Target, a DUF7674 domain-containing protein from Sphingobacteriaceae: MNKINQDEIPDIISAEIPEIKREISELSRENLAGALQVVVSYIRDRITVHEIAKVIYSISLVGWIYNCGNERVKDLIENLFVRSFNGMRKLCSQYEWGLIEKRIPIKLLTVYTKQQY

Starting design, a 92-residue minibinder: LLSLFLNDDLDDDDVEKLIKKFEKMDLDDIDAFIIFVILFDYAMDNPDISKEILDKIIKAFEKAVEKLKDSGGAFRAMIKRSLEMLREKKKQ

The predicted pose of the binder on its target:
């Protein structure tokens, strides 16, 4: 009972980020990779309009999903969501990235750091 | 908010301050969600967490679920799922 399956995650994302609910609803429930890409696109859009609090909120949500998710969920977050951090960083000023980075959940930040060799 | 967020090593004193802040916060505040994630992560990733601190986190989350009973939102559901995991950890 303790792990979240990939088919639960679209509803969680839609409820916590209602702005992308329609886009998420168009995906099959098994398409976690697609749902994560929608979240990445949302975050990029928020960065371009400087809504940094919404960026931090969205990353924290994915961090919670990572902690609660099964190994399949964790693998997808590591290989899709965390790998997108460099693209997010490039859209930020140094000041903006500093604000975001301080609030990245430690588990995701650890994965990110390992990916940067 | 405390500048000791996420990327610093948290000790039990830091966590107690965050628990007290979380209990007082408006749960619509973005920082409430962030602190929720911090507390949950601390409890789940710390094999040496004291039963006292774990109990305090559980109680803070139970209060939050009650405060959110009329909203029915995903935040409430996330806290409830987190409570299931924390209660299971406490049994160990």
């Amino acid at each position: 009972m303790n792990k979240i399956n990939q088919d639960e995650i679209p509803d969680i994302i839609s409820a916590e980020i209602p702005e992308i609910k329609r886009e998420i609803s168009e995906l099959s429930r098994e398409n976690l990779a697609g749902a994560l890409q929608v979240v990445v696109s949302y975050i990029r859009d928020r960065i371009t309009v400087h809504e940094i609090a919404k960026v931090i909120y969205s990353i924290s949500l994915v961090g919670w999903i990572y902690n609660c998710g099964n190994e399949r969920v964790k693998d997808l977050i590591e290989n899709l969501f965390v790998r997108s951090f460099n693209g997010m960083r490039k859209l930020c000023s140094q000041y903006e990235w500093g604000l975001i980075e301080k609030r990245i959940p430690i588990k995701l930040l650890t994965v990110y750091t390992k990916q940067q060799y | 908010l405390l500048s000791l967020f996420l990327n610093d090593d948290l000790d039990d004193d830091d966590v107690e301050k965050l628990i007290k802040k979380f209990e007082k916060m408006d749960l619509d505040d973005i920082d409430a969600f962030i602190i929720f994630v911090i507390l949950f992560d601390y409890a789940m990733d710390n094999p040496d967490i004291s039963k006292e601190i774990l109990d305090k986190i559980i109680k803070a989350f139970e209060k939050a679920v009650e405060k959110l009973k009329d909203s029915g939102g995903a935040f409430r559901a996330m806290i409830k799922r987190s409570l299931e995991m924390l209660r299971e950890k406490k049994k160990q």

The site was largely helical, with target residues Tyr57, Ser60, Leu61, Trp64, Asn67 and Cys68 lying along one stretch, flanked by Glu16 and by Lys102, Arg103 and Lys107. The binder approached it with helix 2, helix 4 and an N-terminal loop. All structures and binding outcomes here were computed, not measured.

Each variant was built on the best design so far, called the template, and compared with it.

## Variant 1: Phe33Trp, Glu88His

In binder helix 2, Phe33 packed against the target's Tyr57, Ser60 and Leu61, while Glu88 in helix 4 made no consistent contact. The pair of substitutions was predicted to be strongly deleterious. No reliable complex emerged. The larger indole may have crowded the site, but His88 could also have contributed.

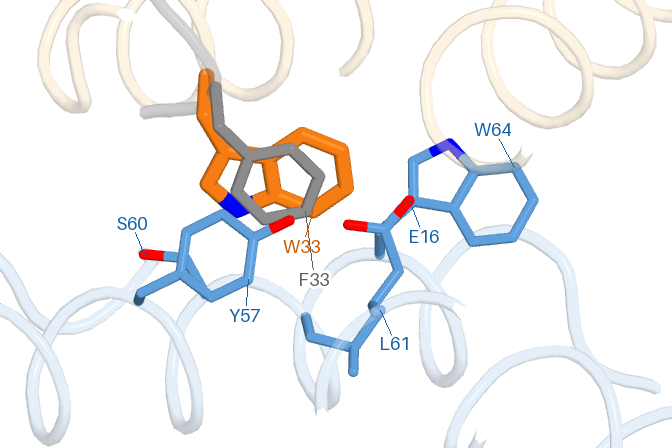
Phe33Trp beside target Tyr57, Ser60 and Leu61, with the old side chain gray, the new one orange and target residues blue. Throughout, dashed lines are the polar contacts of just the one model drawn; the text goes by what most predictions agree on, which may be fewer bonds.

## Variant 2: Met85Lys

Met85, in binder helix 4, rested on the target's Cys68. Lysine here was predicted to diminish binding sharply, and the binder's placement became uncertain. A charged group was probably ill suited to this nonpolar contact.

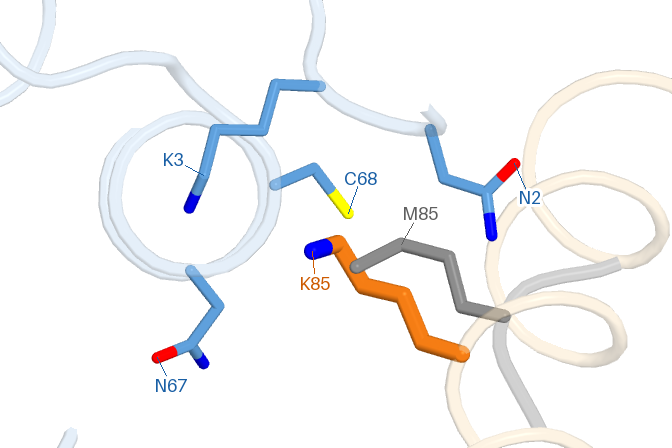
Met85Lys near target Asn67 and Cys68.

## Variant 3: Leu6Met, Phe36Asp

The binder's loop residue Leu6 lay against target Arg103, and Phe36 in helix 2 against target Trp64. These substitutions were expected to hurt badly. No dependable binding mode was found. Trading an aromatic ring for a carboxylate beside tryptophan was the likelier cause, though neither change was tested alone.

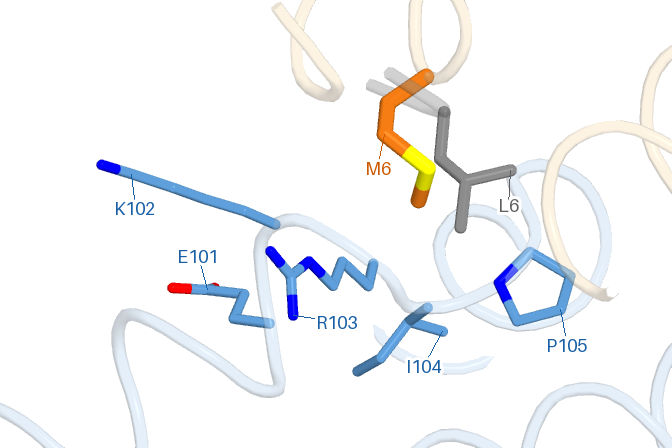
Leu6Met near target Lys102 and Arg103.

## Variant 4: Asp41Ser

Asp41, in binder helix 2, hydrogen-bonded to the target's Asn67. Serine was predicted to be beneficial, and this variant became the template. Ser41 only grazed target Asn67 and Lys107, so its contacts did not explain the gain. A small neutral group may have cost less to remove from water than a carboxylate.

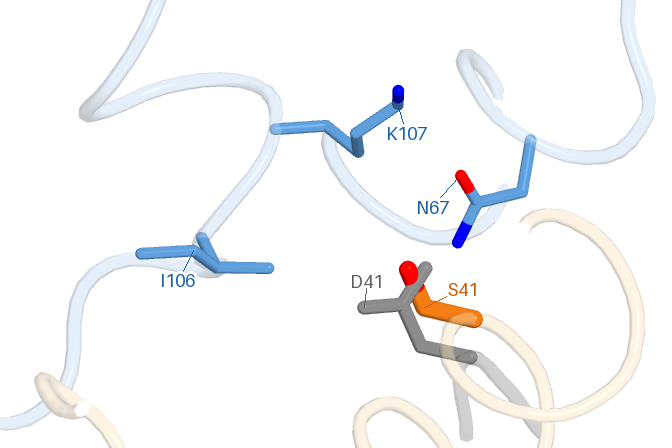
Asp41Ser with target Asn67, Ile106 and Lys107.

## Variant 5: Leu6Met, Phe33Tyr, Glu88Lys

In the template, Leu6 packed on target Glu101 and Lys102, Phe33 sat on target Tyr57, Ser60 and Leu61, and Glu88 brushed target Met1. Together the substitutions were predicted to be highly deleterious. The complex could not be modelled with confidence, leaving no contacts from which to apportion blame.

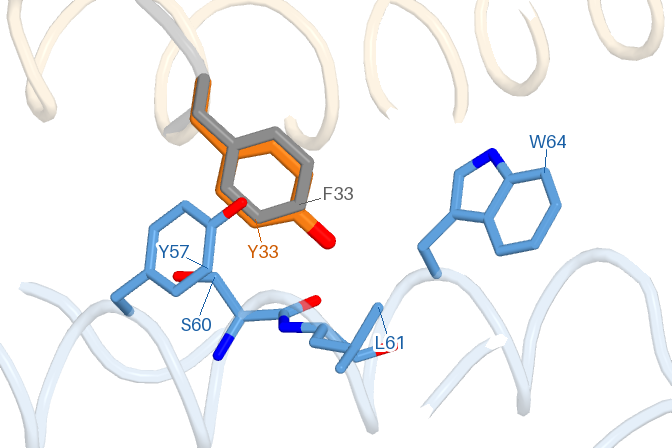
Phe33Tyr, with the variant laid onto the earlier pose, near target Tyr57, Ser60 and Leu61.

## Variant 6: Asp45Asn

Asp45, in binder helix 2, formed a salt bridge with the target's Lys107. Its replacement was predicted to boost binding and was carried forward. Asn45 still packed against Lys107 and added a hydrogen bond to target Asn67, perhaps because an amide can donate as well as accept. The binder's loop also gained backbone hydrogen bonds with target Lys102 and Arg103, although Leu6 stopped packing on Lys102. The new bonds apparently outweighed an exposed salt bridge.

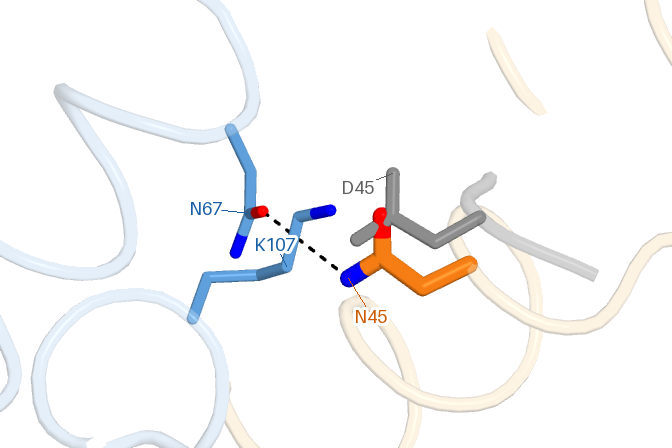
Asp45Asn with target Asn67 and Lys107.

## Variant 7: Ala74Ser, Arg81Phe

In binder helix 4, Ala74 touched target Ala15 and Glu16. Arg81 formed a salt bridge with target Glu8, hydrogen-bonded to the backbone of target Asn2 and packed on Asn2 and Trp64. The pair was expected to help, and both substitutions entered the template.

Ser74 hydrogen-bonded to Glu16, while Phe81 spread across the target's Asn2, Lys3, Ile4, Trp64 and Cys68. Either the new bond or the broader packing could have supplied the gain, which came despite the binder's loop losing two backbone hydrogen bonds.

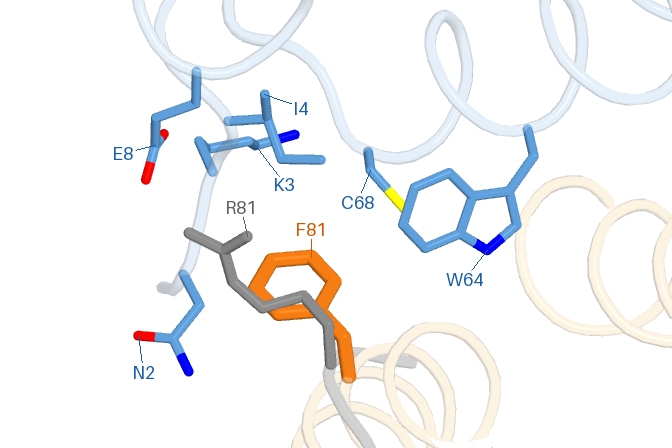
Arg81Phe among target Asn2, Lys3, Ile4, Glu8, Trp64 and Cys68.

## Variant 8: Phe81Leu

The binder's Phe81 spanned the target's N-terminal residues, Trp64 and Cys68. Leucine was predicted to be neutral, so the template kept phenylalanine. Leu81 retained only Trp64, while binder Phe5 gained packing on target Lys102 and binder Phe75 a backbone hydrogen bond to target Glu16. Either these compensated, or nonpolar contact with Trp64 was most of what position 81 needed.

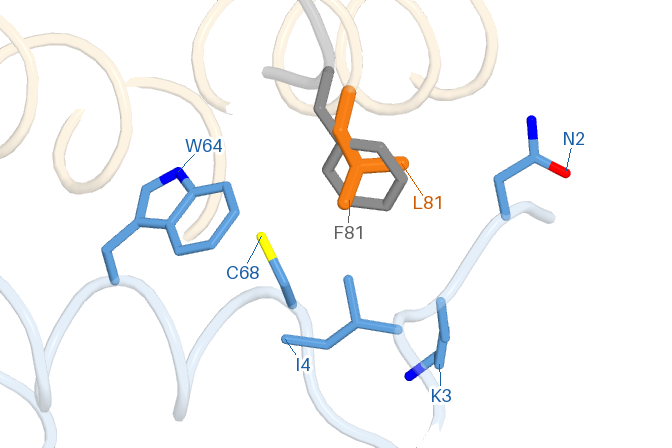
Phe81Leu with target Ile4, Trp64 and Cys68.

## Variant 9: Phe5Trp, Ser41Val

Phe5 in the binder's loop had no stable contact, and Ser41 lightly touched target Asn67 and Ile106. The predicted effect was neutral, and neither substitution was kept. Trp5 reached target Arg103, Val41 stayed at the margin, and binder Phe40 lost contact with target Asn67. Both positions seemed tolerant, unless opposing effects cancelled.

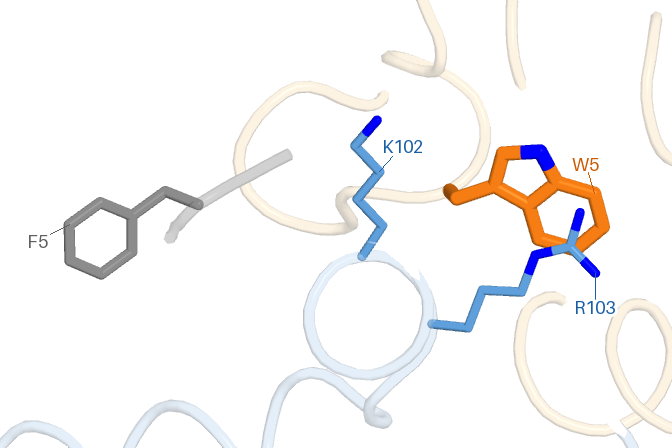
Phe5Trp, with the old binder laid onto the new pose, near target Lys102 and Arg103.

## Variant 10: Asn7Asp, Phe81Trp

The binder's loop residue Asn7 hydrogen-bonded to the backbone of target Ile104 and packed on target Ile106, while Phe81 covered the patch around target Ile4, Trp64 and Cys68. This combination was predicted to diminish binding greatly. Asp7 made no lasting contact, and Trp81 kept only Ile4 and Trp64. A charge beside Ile106, an oversized ring, or both may have been responsible.

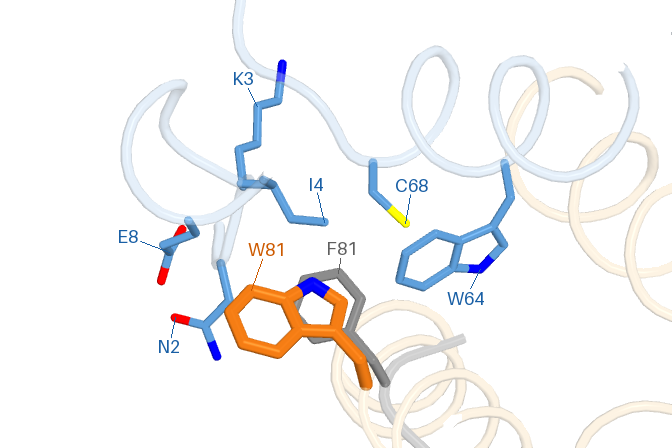
Phe81Trp with target Ile4, Trp64 and Cys68.

## Variant 11: Phe33Thr, Phe81Tyr

Binder Phe33 contacted target Tyr57, Ser60 and Leu61, and Phe81 reached from the target's N-terminus to Trp64 and Cys68. Changing both was expected to hurt severely. Thr33 touched only Tyr57, and Tyr81 only Ile4 and Trp64. Since leucine had shed contacts at position 81 without penalty, the short threonine was the stronger suspect, though the tyrosine hydroxyl could also have interfered.

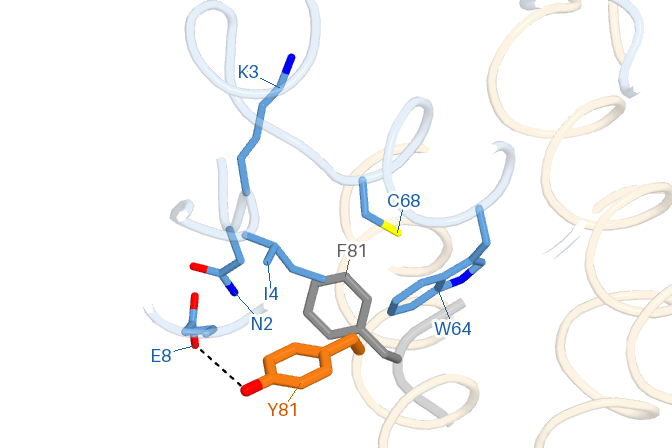
Phe81Tyr with target Ile4, Trp64 and Cys68.

## Variant 12: Phe33Met, Glu84Ile

Phe33 again started on target Tyr57, Ser60 and Leu61, while Glu84 in binder helix 4 skimmed target Asn2. The variant was predicted to be strongly deleterious and gave no trustworthy complex. Flexible methionine may have been a poor substitute for a flat ring, but its effect could not be separated from that of Ile84.

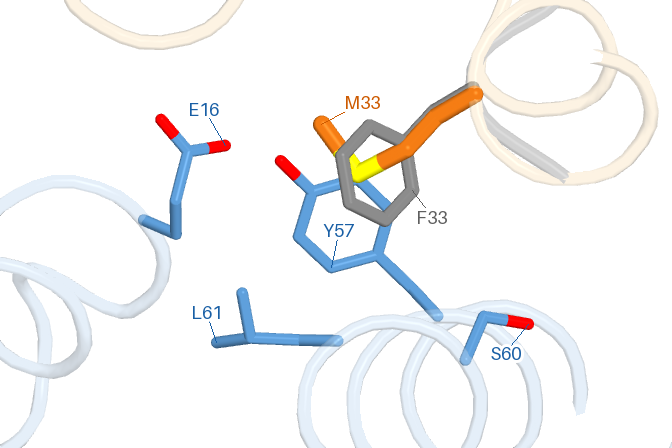
Phe33Met, with the variant laid onto the earlier pose, near target Tyr57, Ser60 and Leu61.

## Variant 13: Val37Tyr

Val37, in binder helix 2, nestled against target Ser60 and Trp64. Tyrosine was predicted to diminish binding substantially. It added contacts with target Gly63 and Pro105, but binder Ile30 lost target Ala53, and binder Asn45 lost both its target partners, Asn67 and Lys107. Losses on either side suggested that the bulky ring had displaced the helix.

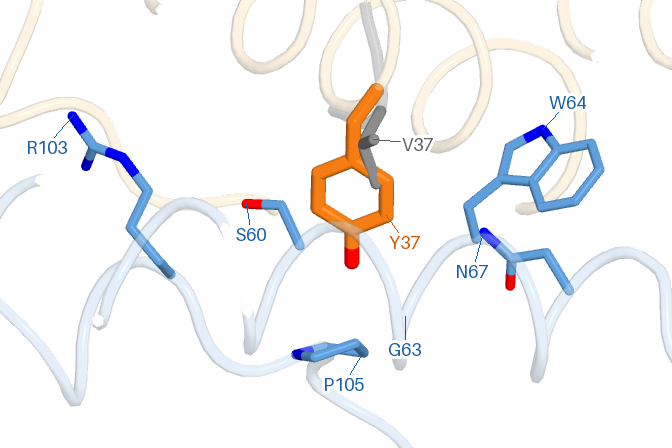
Val37Tyr among target Ser60, Gly63, Trp64 and Pro105.

## Variant 14: Phe33Tyr

This substitution added a single hydroxyl to the binder ring lying on target Tyr57, Ser60 and Leu61. It was expected to hurt badly. Tyr33 held only Tyr57, and binder Val37 came away from target Trp64. The pocket probably had little room for a polar tip, and this change alone could have accounted for variant 5.

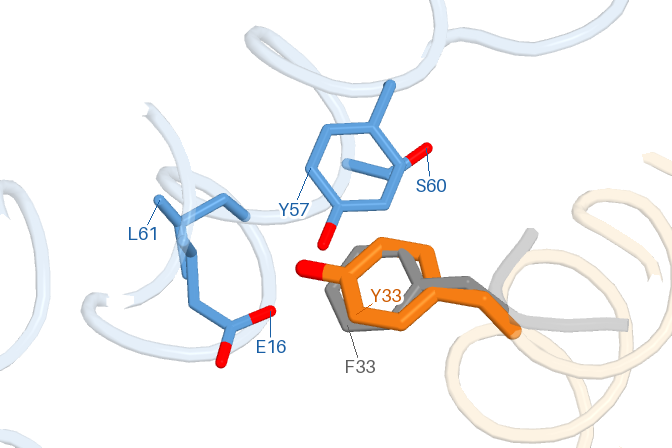
Phe33Tyr with target Tyr57, Ser60 and Leu61.

## Variant 15: Asn7Val, Ile30Pro

Binder Asn7 bonded to the backbone of target Ile104 and touched target Ile106, while Ile30 in helix 2 packed on target Ala53 and Tyr57. The pair was predicted to be beneficial and joined the template. Val7 kept Ile106, Pro30 kept Tyr57, and binder Phe75 gained a backbone hydrogen bond to target Glu16. These contacts did not clearly explain the gain. Valine may have suited its nonpolar neighbour, or proline may have stiffened the start of the helix.

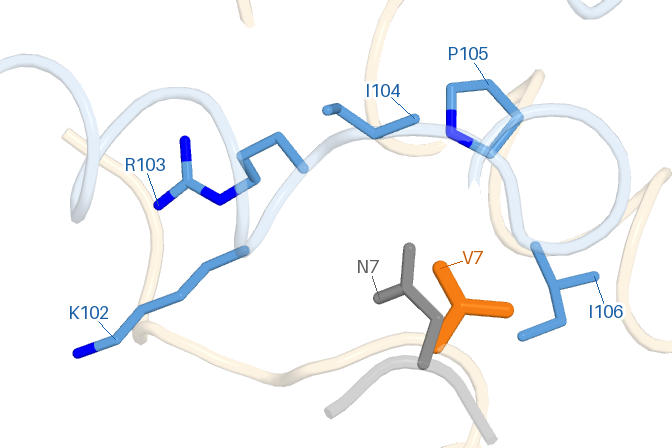
Asn7Val near target Ile104, Pro105 and Ile106.

## Variant 16: Asp8Ala, Ile34Val, Phe75Lys

The binder's loop residue Asp8 grazed target Ile106, Ile34 in helix 2 packed on target Ile56, and Phe75 in helix 4 bonded to target Glu16 through its backbone. The substitutions were predicted to boost binding, and all three were kept.

Ala8 remained peripheral, and Val34 touched both Ile56 and target Tyr57. Lys75 formed a salt bridge with Glu16 and a hydrogen bond to Tyr57. This charge pairing was a plausible source of the gain, although it was never tested alone.

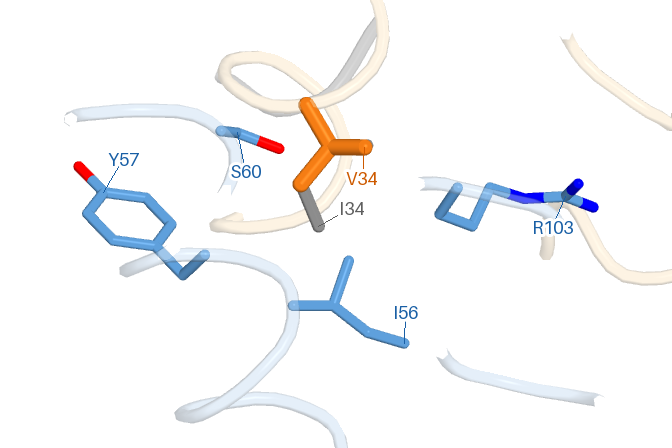
Ile34Val with target Ile56, Tyr57 and Ser60.

## The final design

Variant 16 was the best design overall: LLSLFLVADLDDDDVEKLIKKFEKMDLDDPDAFVIFVILFSYAMNNPDISKEILDKIIKAFEKAVEKLKDSGGSKRAMIKFSLEMLREKKKQ

It carried Asn7Val, Asp8Ala, Ile30Pro, Ile34Val, Asp41Ser, Asp45Asn, Ala74Ser, Phe75Lys and Arg81Phe. Its interface was modelled with confidence, and it was predicted to bind far better than the starting design.

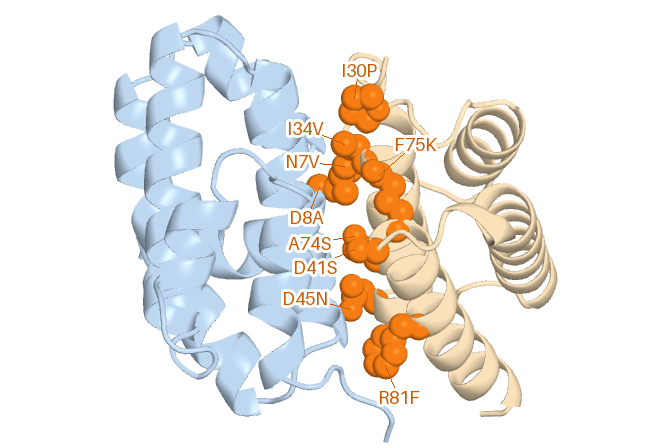
The final complex, with the target pale blue, the binder pale orange and side chains that differ from the start as orange spheres.

## What this target wants

The predictions favored a closely fitted nonpolar core. Binder Phe33 lay on target Tyr57, Ser60 and Leu61, while binder Phe36, Val37, Phe40, Met78 and Phe81 surrounded target Trp64, and binder Met85 covered target Cys68. Position 81 accepted either phenylalanine or leucine.

At the rim, they favored neutral residues at binder positions 41 and 45, with serine and asparagine both bonding to target Asn67 in the final model. With less certainty, they favored binder Ser74 and Lys75 facing target Glu16, and a loop carrying Val7 whose backbone bonded to target Lys102 and Arg103.

The clearest things to avoid were a hydroxyl on the ring at binder position 33, a bulky aromatic at 37 and lysine at 85. Other replacements of Phe33, aspartate at 7 or 36, and tryptophan or tyrosine at 81 were also suspect, though they were seen only in combination with other substitutions.